# Substitutions in a minibinder against a Nocardia protein

The target was the pyridoxamine 5'-phosphate oxidase N-terminal domain-containing protein from Nocardia.

Target sequence: MWSPATVPNVRERELLEEYIAGAGLMQLSTVCADGTPVVCTVWYVPSFAPDRMLFISRQDRVHSRNIRRNPAVAGAVLADPPTELGLTGRGVSFTGRAAELPGTGIDAKKRAFAARWPRSTGVLGAMPDCASRMYEIAVERWVLFDEENFRESPRREIAGQ

Starting binder sequence: MTDEEITAILEEVGAKPSDKETASWEAELRLPNGTLTLRMRRRGDKLVAWATYREDGPDISVPPAKAIEAENADDIRRYIEKAKAPFRS

Computed backbone of the complex, before any changes:
């Protein structure tokens, strides 16, 4: 007879990495000069330990200018699209600090991004002679939201590594 | 996937249980310039799989392909080949 006390544990960190690796778009929030938050949607590549989120964007975008002024950012990724109203949700949010990377001297990061998103090879190769740059977010704190694996307490705070 | 199918594919790829978790497994595959780590977790009757690649030297570990929910062993085999493809030479 199985006891309720023997329910298997699932590691928060493993689920966090799975969910981030299972998506490709994030919603990214940056802060305008007047304090207004704005949100954009960007394709990303994560890295783990150290925890980073990489994306490519033109230098003249609102979020790019915001990051140059104020590196504080937040973001979110959904693990599953909902299939019915009221079903369990799974997703990850985070806070961190973003920086624009130079257009040269980042070959390992360019390779990582192109491996995941091969269509990015052209813009990556055109740097620094184009208006696009890679941005790197150093993640300081994650929040895993997982009603499937942590029904009673689905909000799990995880330190950035 | 049946329990037998899951066991068979885990043995085929040389996966070992995660140190701290149940229903989770990890395998390392050596490539010419780095290591691909495959992680798998049972979710109901499917096996969720995702990988990270870490180059020798640079301290960056990235997933080269989107995580999948495998419905059979062939899904796992195809995922591994997809994840290895950018780094085969």
């Amino acid at each position: 007879m199985w006891s309720p006390a023997t329910v298997p544990n699932v590691r928060e960190r493993e689920l966090l990495e799975e969910y981030i690796a299972g998506a490709g778009l994030m919603q990214l929030s940056t802060v305008c000069a007047d304090g207004t938050p704005v949100v954009c949607t960007v394709w990303y590549v994560p890295s783990f330990a150290p925890d980073r989120m990489l994306f490519i964007s033109r230098q003249d975008r609102v979020h790019s200018r915001n990051i140059r002024r104020n590196p504080a950012v937040a973001g979110a990724v959904l693990a599953d699209p909902p299939t019915e109203l009221g079903l369990t949700g799974r997703g990850v949010s985070f806070t961190g600090r973003a920086a624009e990377l130079p257009g040269t001297g980042i070959d390992a990061k360019k390779r990582a991004f192109a491996a995941r998103w091969p269509r990015s090879t052209g813009v990556l190769g055109a740097m620094p002679d184009c208006a696009s740059r890679m941005y790197e977010i150093a993640v300081e704190r994650w929040v895993l939201f997982d009603e499937e694996n942590f029904r009673e307490s689905p909000r799990r705070e995880i330190a950035g590594q | 996937m049946t329990d037998e199918e899951i066991t068979a594919i885990l043995e085929e790829v040389g996966a070992k249980p995660s140190d701290k978790e149940t229903a989770s497994w990890e395998a390392e595959l050596r490539l010419p310039n780095g290591t691909l780590t495959l992680r798998m977790r049972r979710r109901g009757d499917k096996l969720v799989a995702w990988a990270t690649y870490r180059e020798d030297g640079p301290d960056i570990s990235v997933p080269p392909a989107k995580a999948i929910e495998a419905e059979n062993a062939d899904d796992i085999r195809r995922y591994i080949e997809k994840a290895k493809a950018p780094f085969r030479s």

All structures and binding outcomes reported here were computed, and none was measured in an experiment.

## Trial 1: Ala67 to Leu, Glu69 to Asp

With Ala67 to Leu and Glu69 to Asp, predicted affinity fell below that of the starting binder, which remained the reference. Ala67, in a binder loop, had formed a backbone hydrogen bond with target Ala21. Leu67 instead lay against target Glu18 and Gly22, and binder Lys66 lost contact with Gly22. Asp69 no longer sat near the like-charged target Asp80, but any relief was apparently outweighed by the disturbed loop.

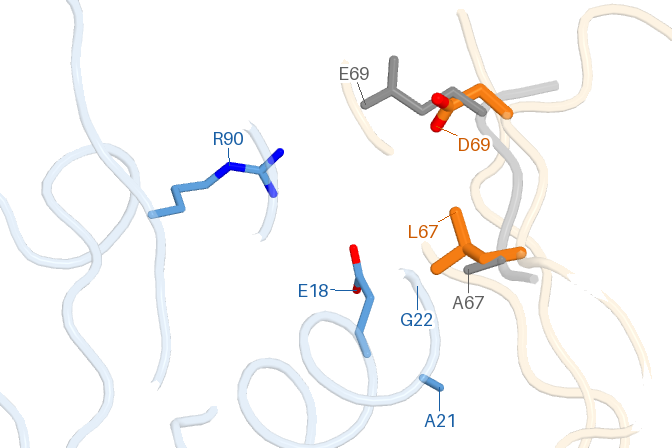
Ala67 to Leu and Glu69 to Asp, with old side chains in gray, new ones in orange, and target Glu18, Ala21, Gly22 and Arg90 in blue. The close-ups each come from a single predicted structure, whose polar contacts are dashed; the text goes by what most predictions agree on, which may be fewer bonds.

## Trial 2: Ser18 to Thr, Leu29 to Phe

The variant carrying Ser18 to Thr and Leu29 to Phe was predicted to bind better and became the reference. Binder loop residue Ser18 had made no lasting target contact, whereas Thr18 hydrogen-bonded to Glu14 on a target helix. Threonine's branched side chain may have steadied the hydroxyl there. Position 29, in the binder's first strand, stayed off the interface, though an indirect contribution was not excluded.

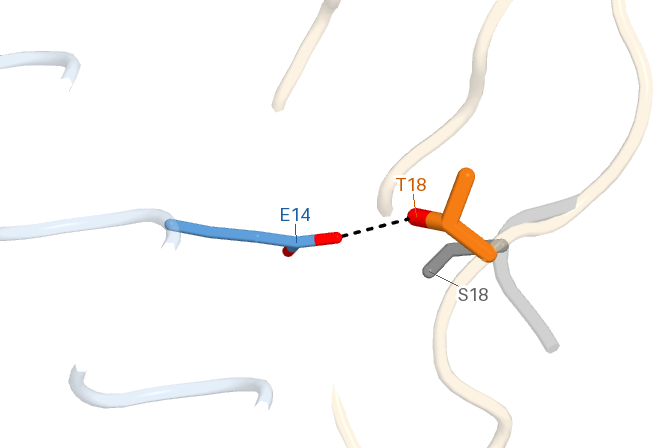
Ser18 to Thr, shown with target Glu14.

## Trial 3: Ile60 to Leu, Pro63 to Ser

Ile60 to Leu with Pro63 to Ser was expected to make binding neither stronger nor weaker, and the reference was kept. Binder loop residue 60 retained target Lys109 but traded Ser47 for Ala108. In the binder's fourth strand, Pro63 had rested on target Ala21 and Pro46. Serine, which has the backbone NH that proline lacks, formed a backbone hydrogen bond with Pro46 and also bonded to target Arg116. Losses elsewhere, including the backbone pairing of binder Ser61 with target Phe48, may have offset these gains.

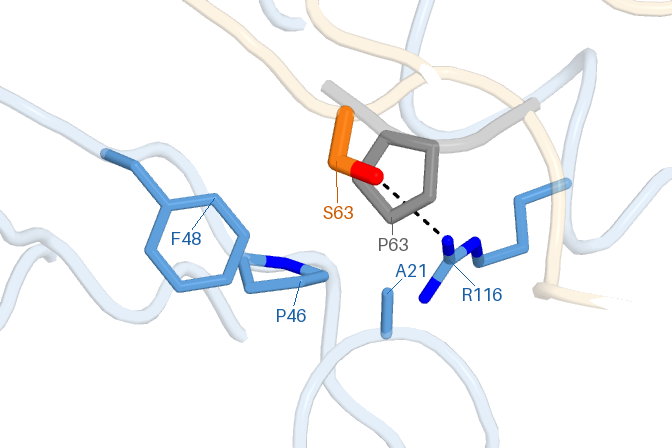
Pro63 to Ser, shown with target Ala21, Pro46, Phe48 and Arg116.

## Trial 4: Thr22 to Glu, Pro63 to Ala

For Thr22 to Glu with Pro63 to Ala, the predicted direction of binding was sharply downward, so neither was kept. Binder loop residue 22 touched target Arg11 before and after, with no salt bridge from the glutamate. Ala63 made the same backbone bond with target Pro46 as serine had, but lacked a hydroxyl to offer Arg116. Binder Val62 lost target Val45 and Ser47, and binder Phe87 lost target Ala115. The new backbone bond was evidently no guarantee of improvement.

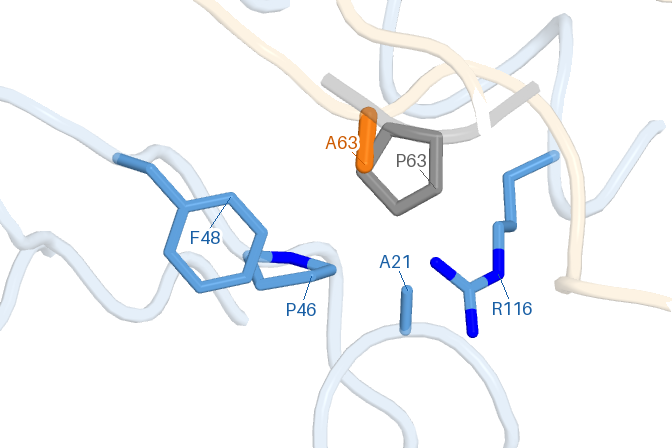
Pro63 to Ala, shown with target Ala21, Pro46, Phe48 and Arg116.

## Trial 5: Met40 to Leu, Ile60 to Leu

Combining Met40 to Leu with Ile60 to Leu gave a stronger predicted binder, which became the reference. Position 40, in the binder's second strand, remained clear of the target. Leu60 again shifted from target Ser47 to Ala108 while keeping Lys109. Nearby, binder Asp59 met target Pro50, Pro63 met target Phe48, and the Ser61 backbone bonded to target Ser47. Leucine may have seated this segment better, but it had shown no net gain in trial 3, so Leu40 could also have mattered.

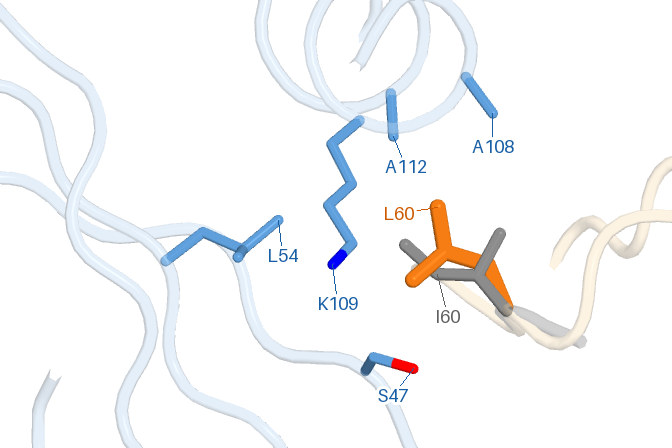
Ile60 to Leu, shown with target Ser47, Leu54, Ala108, Lys109 and Ala112.

## Trial 6: Glu21 to Gln, Pro64 to Tyr

Together, Glu21 to Gln and Pro64 to Tyr greatly decreased predicted affinity and were discarded. Binder loop residue 21 held no persistent target contact in either form. Pro64 had grazed target Ala115 and Arg116, and the larger tyrosine only brushed Arg116. Binder Thr52, Asp59 and Leu60 lost target Phe48, Pro50 and Ala108, respectively. Proline's rigidity may have helped hold the end of the fourth strand in place.

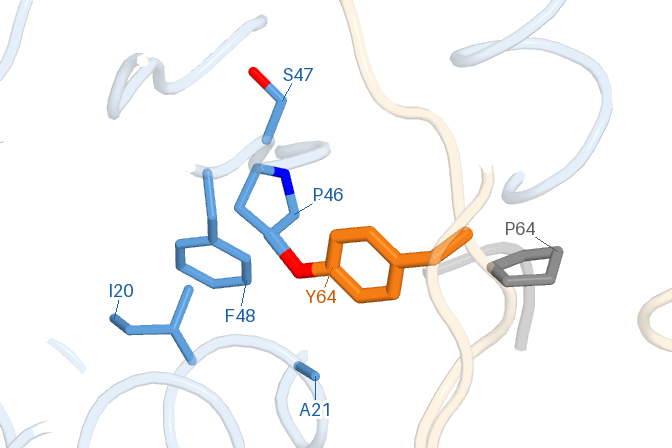
Pro64 to Tyr, shown with target Ile20, Ala21, Pro46, Ser47 and Phe48.

## Trial 7: Ser24 to Asn, Ala65 to His

With Ser24 to Asn and Ala65 to His, predicted affinity dropped steeply, and the reference stood. Asn24, in the binder's first strand, preserved serine's hydrogen bond to target Glu14 and added packing against it. Binder His65, like alanine, only skimmed target Ala21 and Arg116. Binder Pro63 lost target Phe48 and Ala67 lost its packing against target Ala21, but these modest changes did not account for so large a drop.

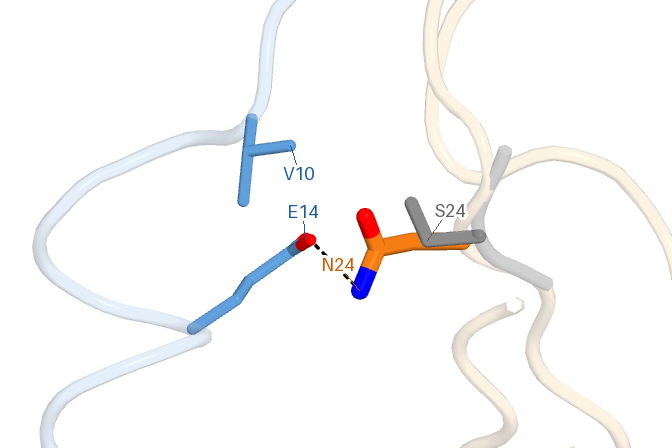
Ser24 to Asn, shown with target Val10 and Glu14.

## Trial 8: Arg43 to Thr, Pro63 to Gln

The variant with Arg43 to Thr and Pro63 to Gln was modelled as a far worse binder and was set aside. Arg43, in the binder's second strand, had formed salt bridges with target Asp80 and Glu148, which the short, neutral threonine could not replace. Gln63 kept proline's packing and hydrogen-bonded to the backbone of target Glu17 and Ala21. However, binder Ser61 lost its backbone pairing with target Phe48, and Ser24 its bond to target Glu14. The missing salt bridges were a plausible cause, although not tested alone.

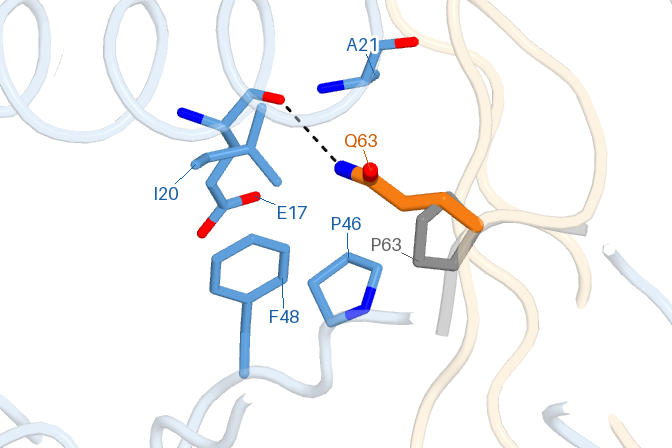
Pro63 to Gln, shown with target Glu17, Ile20, Ala21, Pro46 and Phe48.

## Trial 9: Glu21 to Arg, Arg54 to Gln

Glu21 to Arg with Arg54 to Gln was expected to weaken binding and was not carried forward. Binder Arg21 came only fleetingly near target Ala5, Pro8 and Arg11. Arg54, in the binder's third strand, had hydrogen-bonded to the backbone of target Ala49, and the shorter glutamine found no partner. Binder Ser61, Pro63 and Ala67 also lost contacts, suggesting that arginine's reach had helped secure this side of the interface.

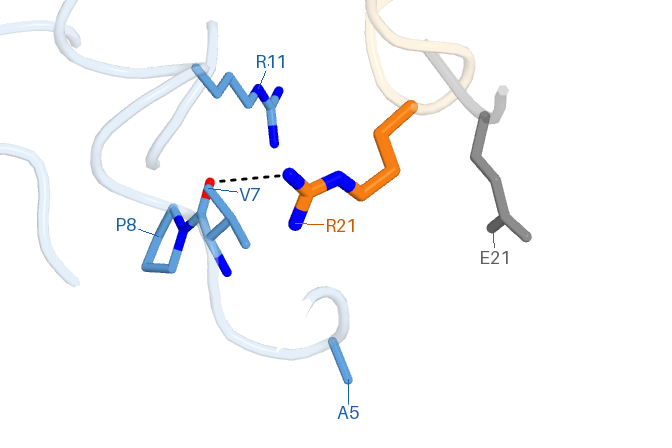
Glu21 to Arg, with the old binder laid onto the new pose, shown with target Ala5, Val7, Pro8 and Arg11.

## Trial 10: Ala65 to Gly, Ala67 to Ser

For Ala65 to Gly with Ala67 to Ser, predicted binding moved downward, leaving the reference unchanged. Binder residue 65 remained marginal to the interface. Ser67 lost alanine's backbone bond and packing with target Ala21, and binder Lys66 came away from target Gly22. Both leucine and serine at position 67 had now forfeited that bond, suggesting a preference for a small nonpolar residue. Glycine may also have loosened the loop.

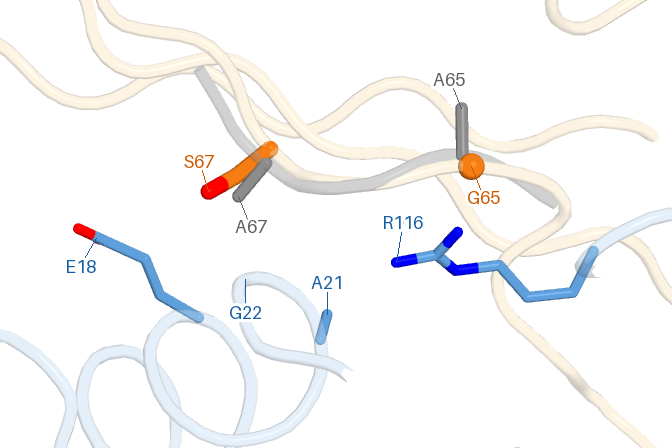
Ala65 to Gly and Ala67 to Ser, shown with target Glu18, Ala21, Gly22 and Arg116.

## Trial 11: Trp50 to Asn, Lys66 to Asp

Trp50 to Asn with Lys66 to Asp produced a much weaker predicted binder, which was dropped. No reliable bound arrangement emerged, so the new contacts could not be assessed. In the reference, Trp50 in the binder's third strand had covered target Glu18 and Ala21, and Lys66 had rested on target Gly22. Removing a broad aromatic surface and reversing a charge beside this acidic helix could each have contributed.

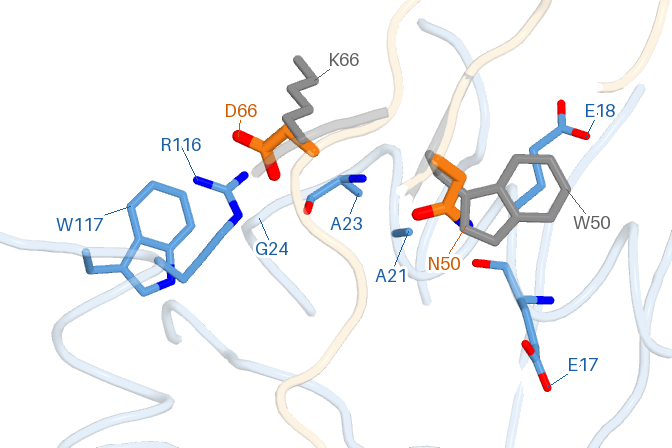
Trp50 to Asn and Lys66 to Asp, with the variant laid onto the reference pose, shown with target Glu17, Glu18, Ala21, Arg116 and Trp117.

## Trial 12: Glu21 to Gln, Arg39 to Asn

Glu21 to Gln and Arg39 to Asn together lowered predicted affinity markedly, and neither was retained. Arg39, in the binder's second strand, had formed a salt bridge with target Glu17 that the neutral asparagine could not make. Binder Asp59 and Ser61 also lost contacts with target Pro50 and Ser47. The lost charge pair offered an explanation, but binder Gln21, though again off the interface, had also appeared in trial 6 and could not be ruled out.

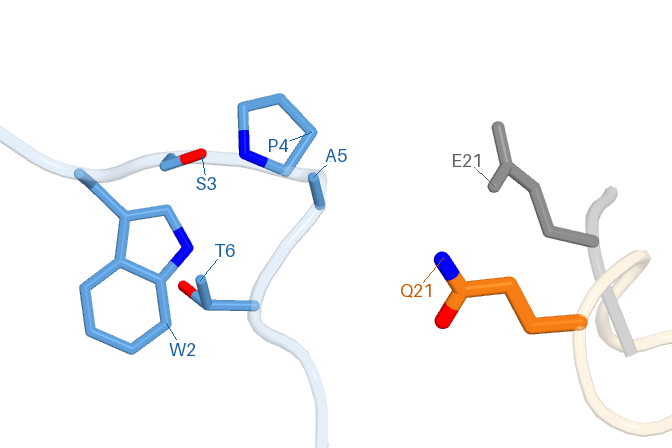
Glu21 to Gln, shown with target Trp2, Ser3, Pro4, Ala5 and Thr6.

## Trial 13: Pro58 to Glu, Pro63 to Ser

With Pro58 to Glu and Pro63 to Ser, predicted affinity rose, and the variant became the reference. Binder loop residue Glu58 kept proline's contact with target Ala108, and its charge may have suited the nearby target Lys109 and Arg111, although no salt bridge appeared. Ser63 gave up target Ala21 and Phe48 but paired with the Pro46 backbone and bonded to Arg116 through both backbone and side chain. Binder Lys66 gained contacts with target Ala23, Arg116 and Trp117, while Thr52, Asp59 and Leu60 each shed some packing. Since Ser63 had brought no net gain in trial 3, any benefit probably depended on the accompanying substitutions.

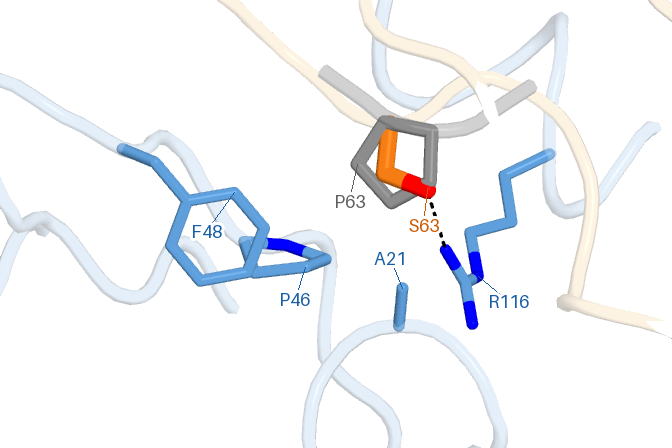
Pro63 to Ser, shown with target Ala21, Pro46, Phe48 and Arg116.

## Trial 14: Trp25 to Tyr, Glu55 to Tyr

The variant bearing Trp25 to Tyr and Glu55 to Tyr was predicted to bind less well than the reference and was not kept. Binder position 25 stayed out of contact with the target. Glu55, in the third strand, had formed a salt bridge with target Arg111. Tyr55 hydrogen-bonded to that arginine and lay against it, which was probably a poor exchange for the charge. Binder Asp19 also approached the like-charged target Glu14.

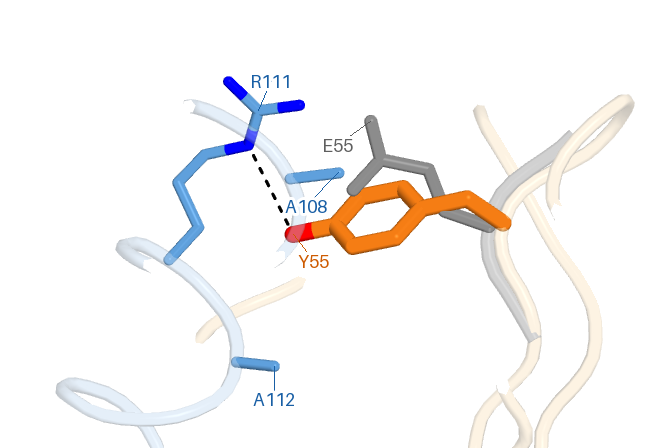
Glu55 to Tyr, shown with target Ala108, Arg111 and Ala112.

## Trial 15: Glu21 to Tyr, Ala23 to Ser

Glu21 to Tyr with Ala23 to Ser was expected to leave binding about the same, and the reference was retained. Binder Glu21 had brushed target Thr6 and Asn9, and tyrosine made similarly faint contact with Val7, Pro8 and Asn9. Binder Ser23 lost alanine's glancing contact with Asn9. Neither loop position appeared to contribute much directly.

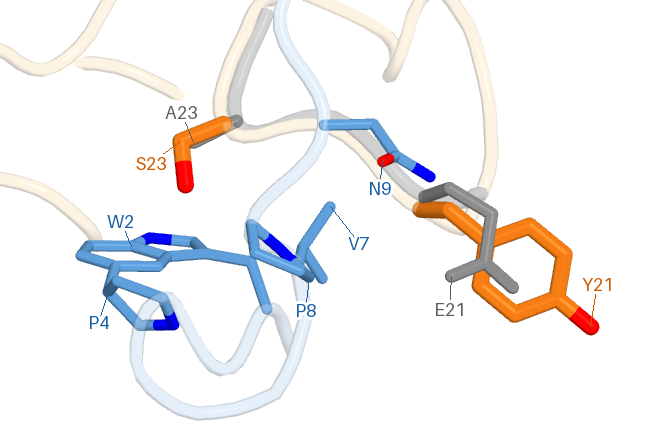
Glu21 to Tyr and Ala23 to Ser, shown with target Trp2, Pro4, Val7, Pro8 and Asn9.

## Final design

The best design came from trial 13. It carried Ser18 to Thr, Leu29 to Phe, Met40 to Leu, Pro58 to Glu, Ile60 to Leu and Pro63 to Ser. Its interface was modelled with confidence, and it was predicted to bind far better than the starting binder.

Final binder sequence: MTDEEITAILEEVGAKPTDKETASWEAEFRLPNGTLTLRLRRRGDKLVAWATYREDGEDLSVSPAKAIEAENADDIRRYIEKAKAPFRS

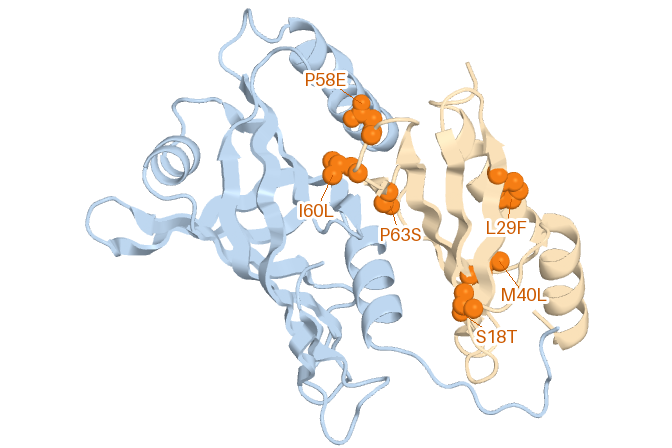
The whole final complex, with the target in pale blue, the binder in pale orange, and side chains that differ from the start as orange spheres.

## What the predictions favored

Because substitutions were made in pairs, preferences at single positions remained inferences. The predictions favored a binder strand paired with target Pro46 to Phe48 through the backbones of Ser61 and Ser63. Serine at 63 also supplied a small hydroxyl side chain for target Arg116. Binder Leu60 and Val62 provided aliphatic packing against target Lys109 and Ala112, and Pro64 offered a rigid end to the strand.

Along the target helix from Glu14 to Gly22, the favored binder had hydroxyl groups at positions 18 and 24 for Glu14, the broad ring of Trp50 over Glu17, Glu18 and Ala21, and a small Ala67 beside Ala21. Long, charged side chains served the surrounding sites: binder Arg41 met target Glu18, Arg43 met Asp80 and Glu148, Arg54 reached the Ala49 backbone, Glu55 met Arg111, and Lys66 lay against Arg116 and Trp117.

The predictions disfavored variants that neutralized binder Arg39, Arg43, Arg54 or Glu55, replaced Trp50 and Lys66 together, or altered Pro64, Ala65 or Ala67. Extra contacts from larger side chains, as with Asn24, Tyr55 and Gln63, were not enough to improve predicted binding.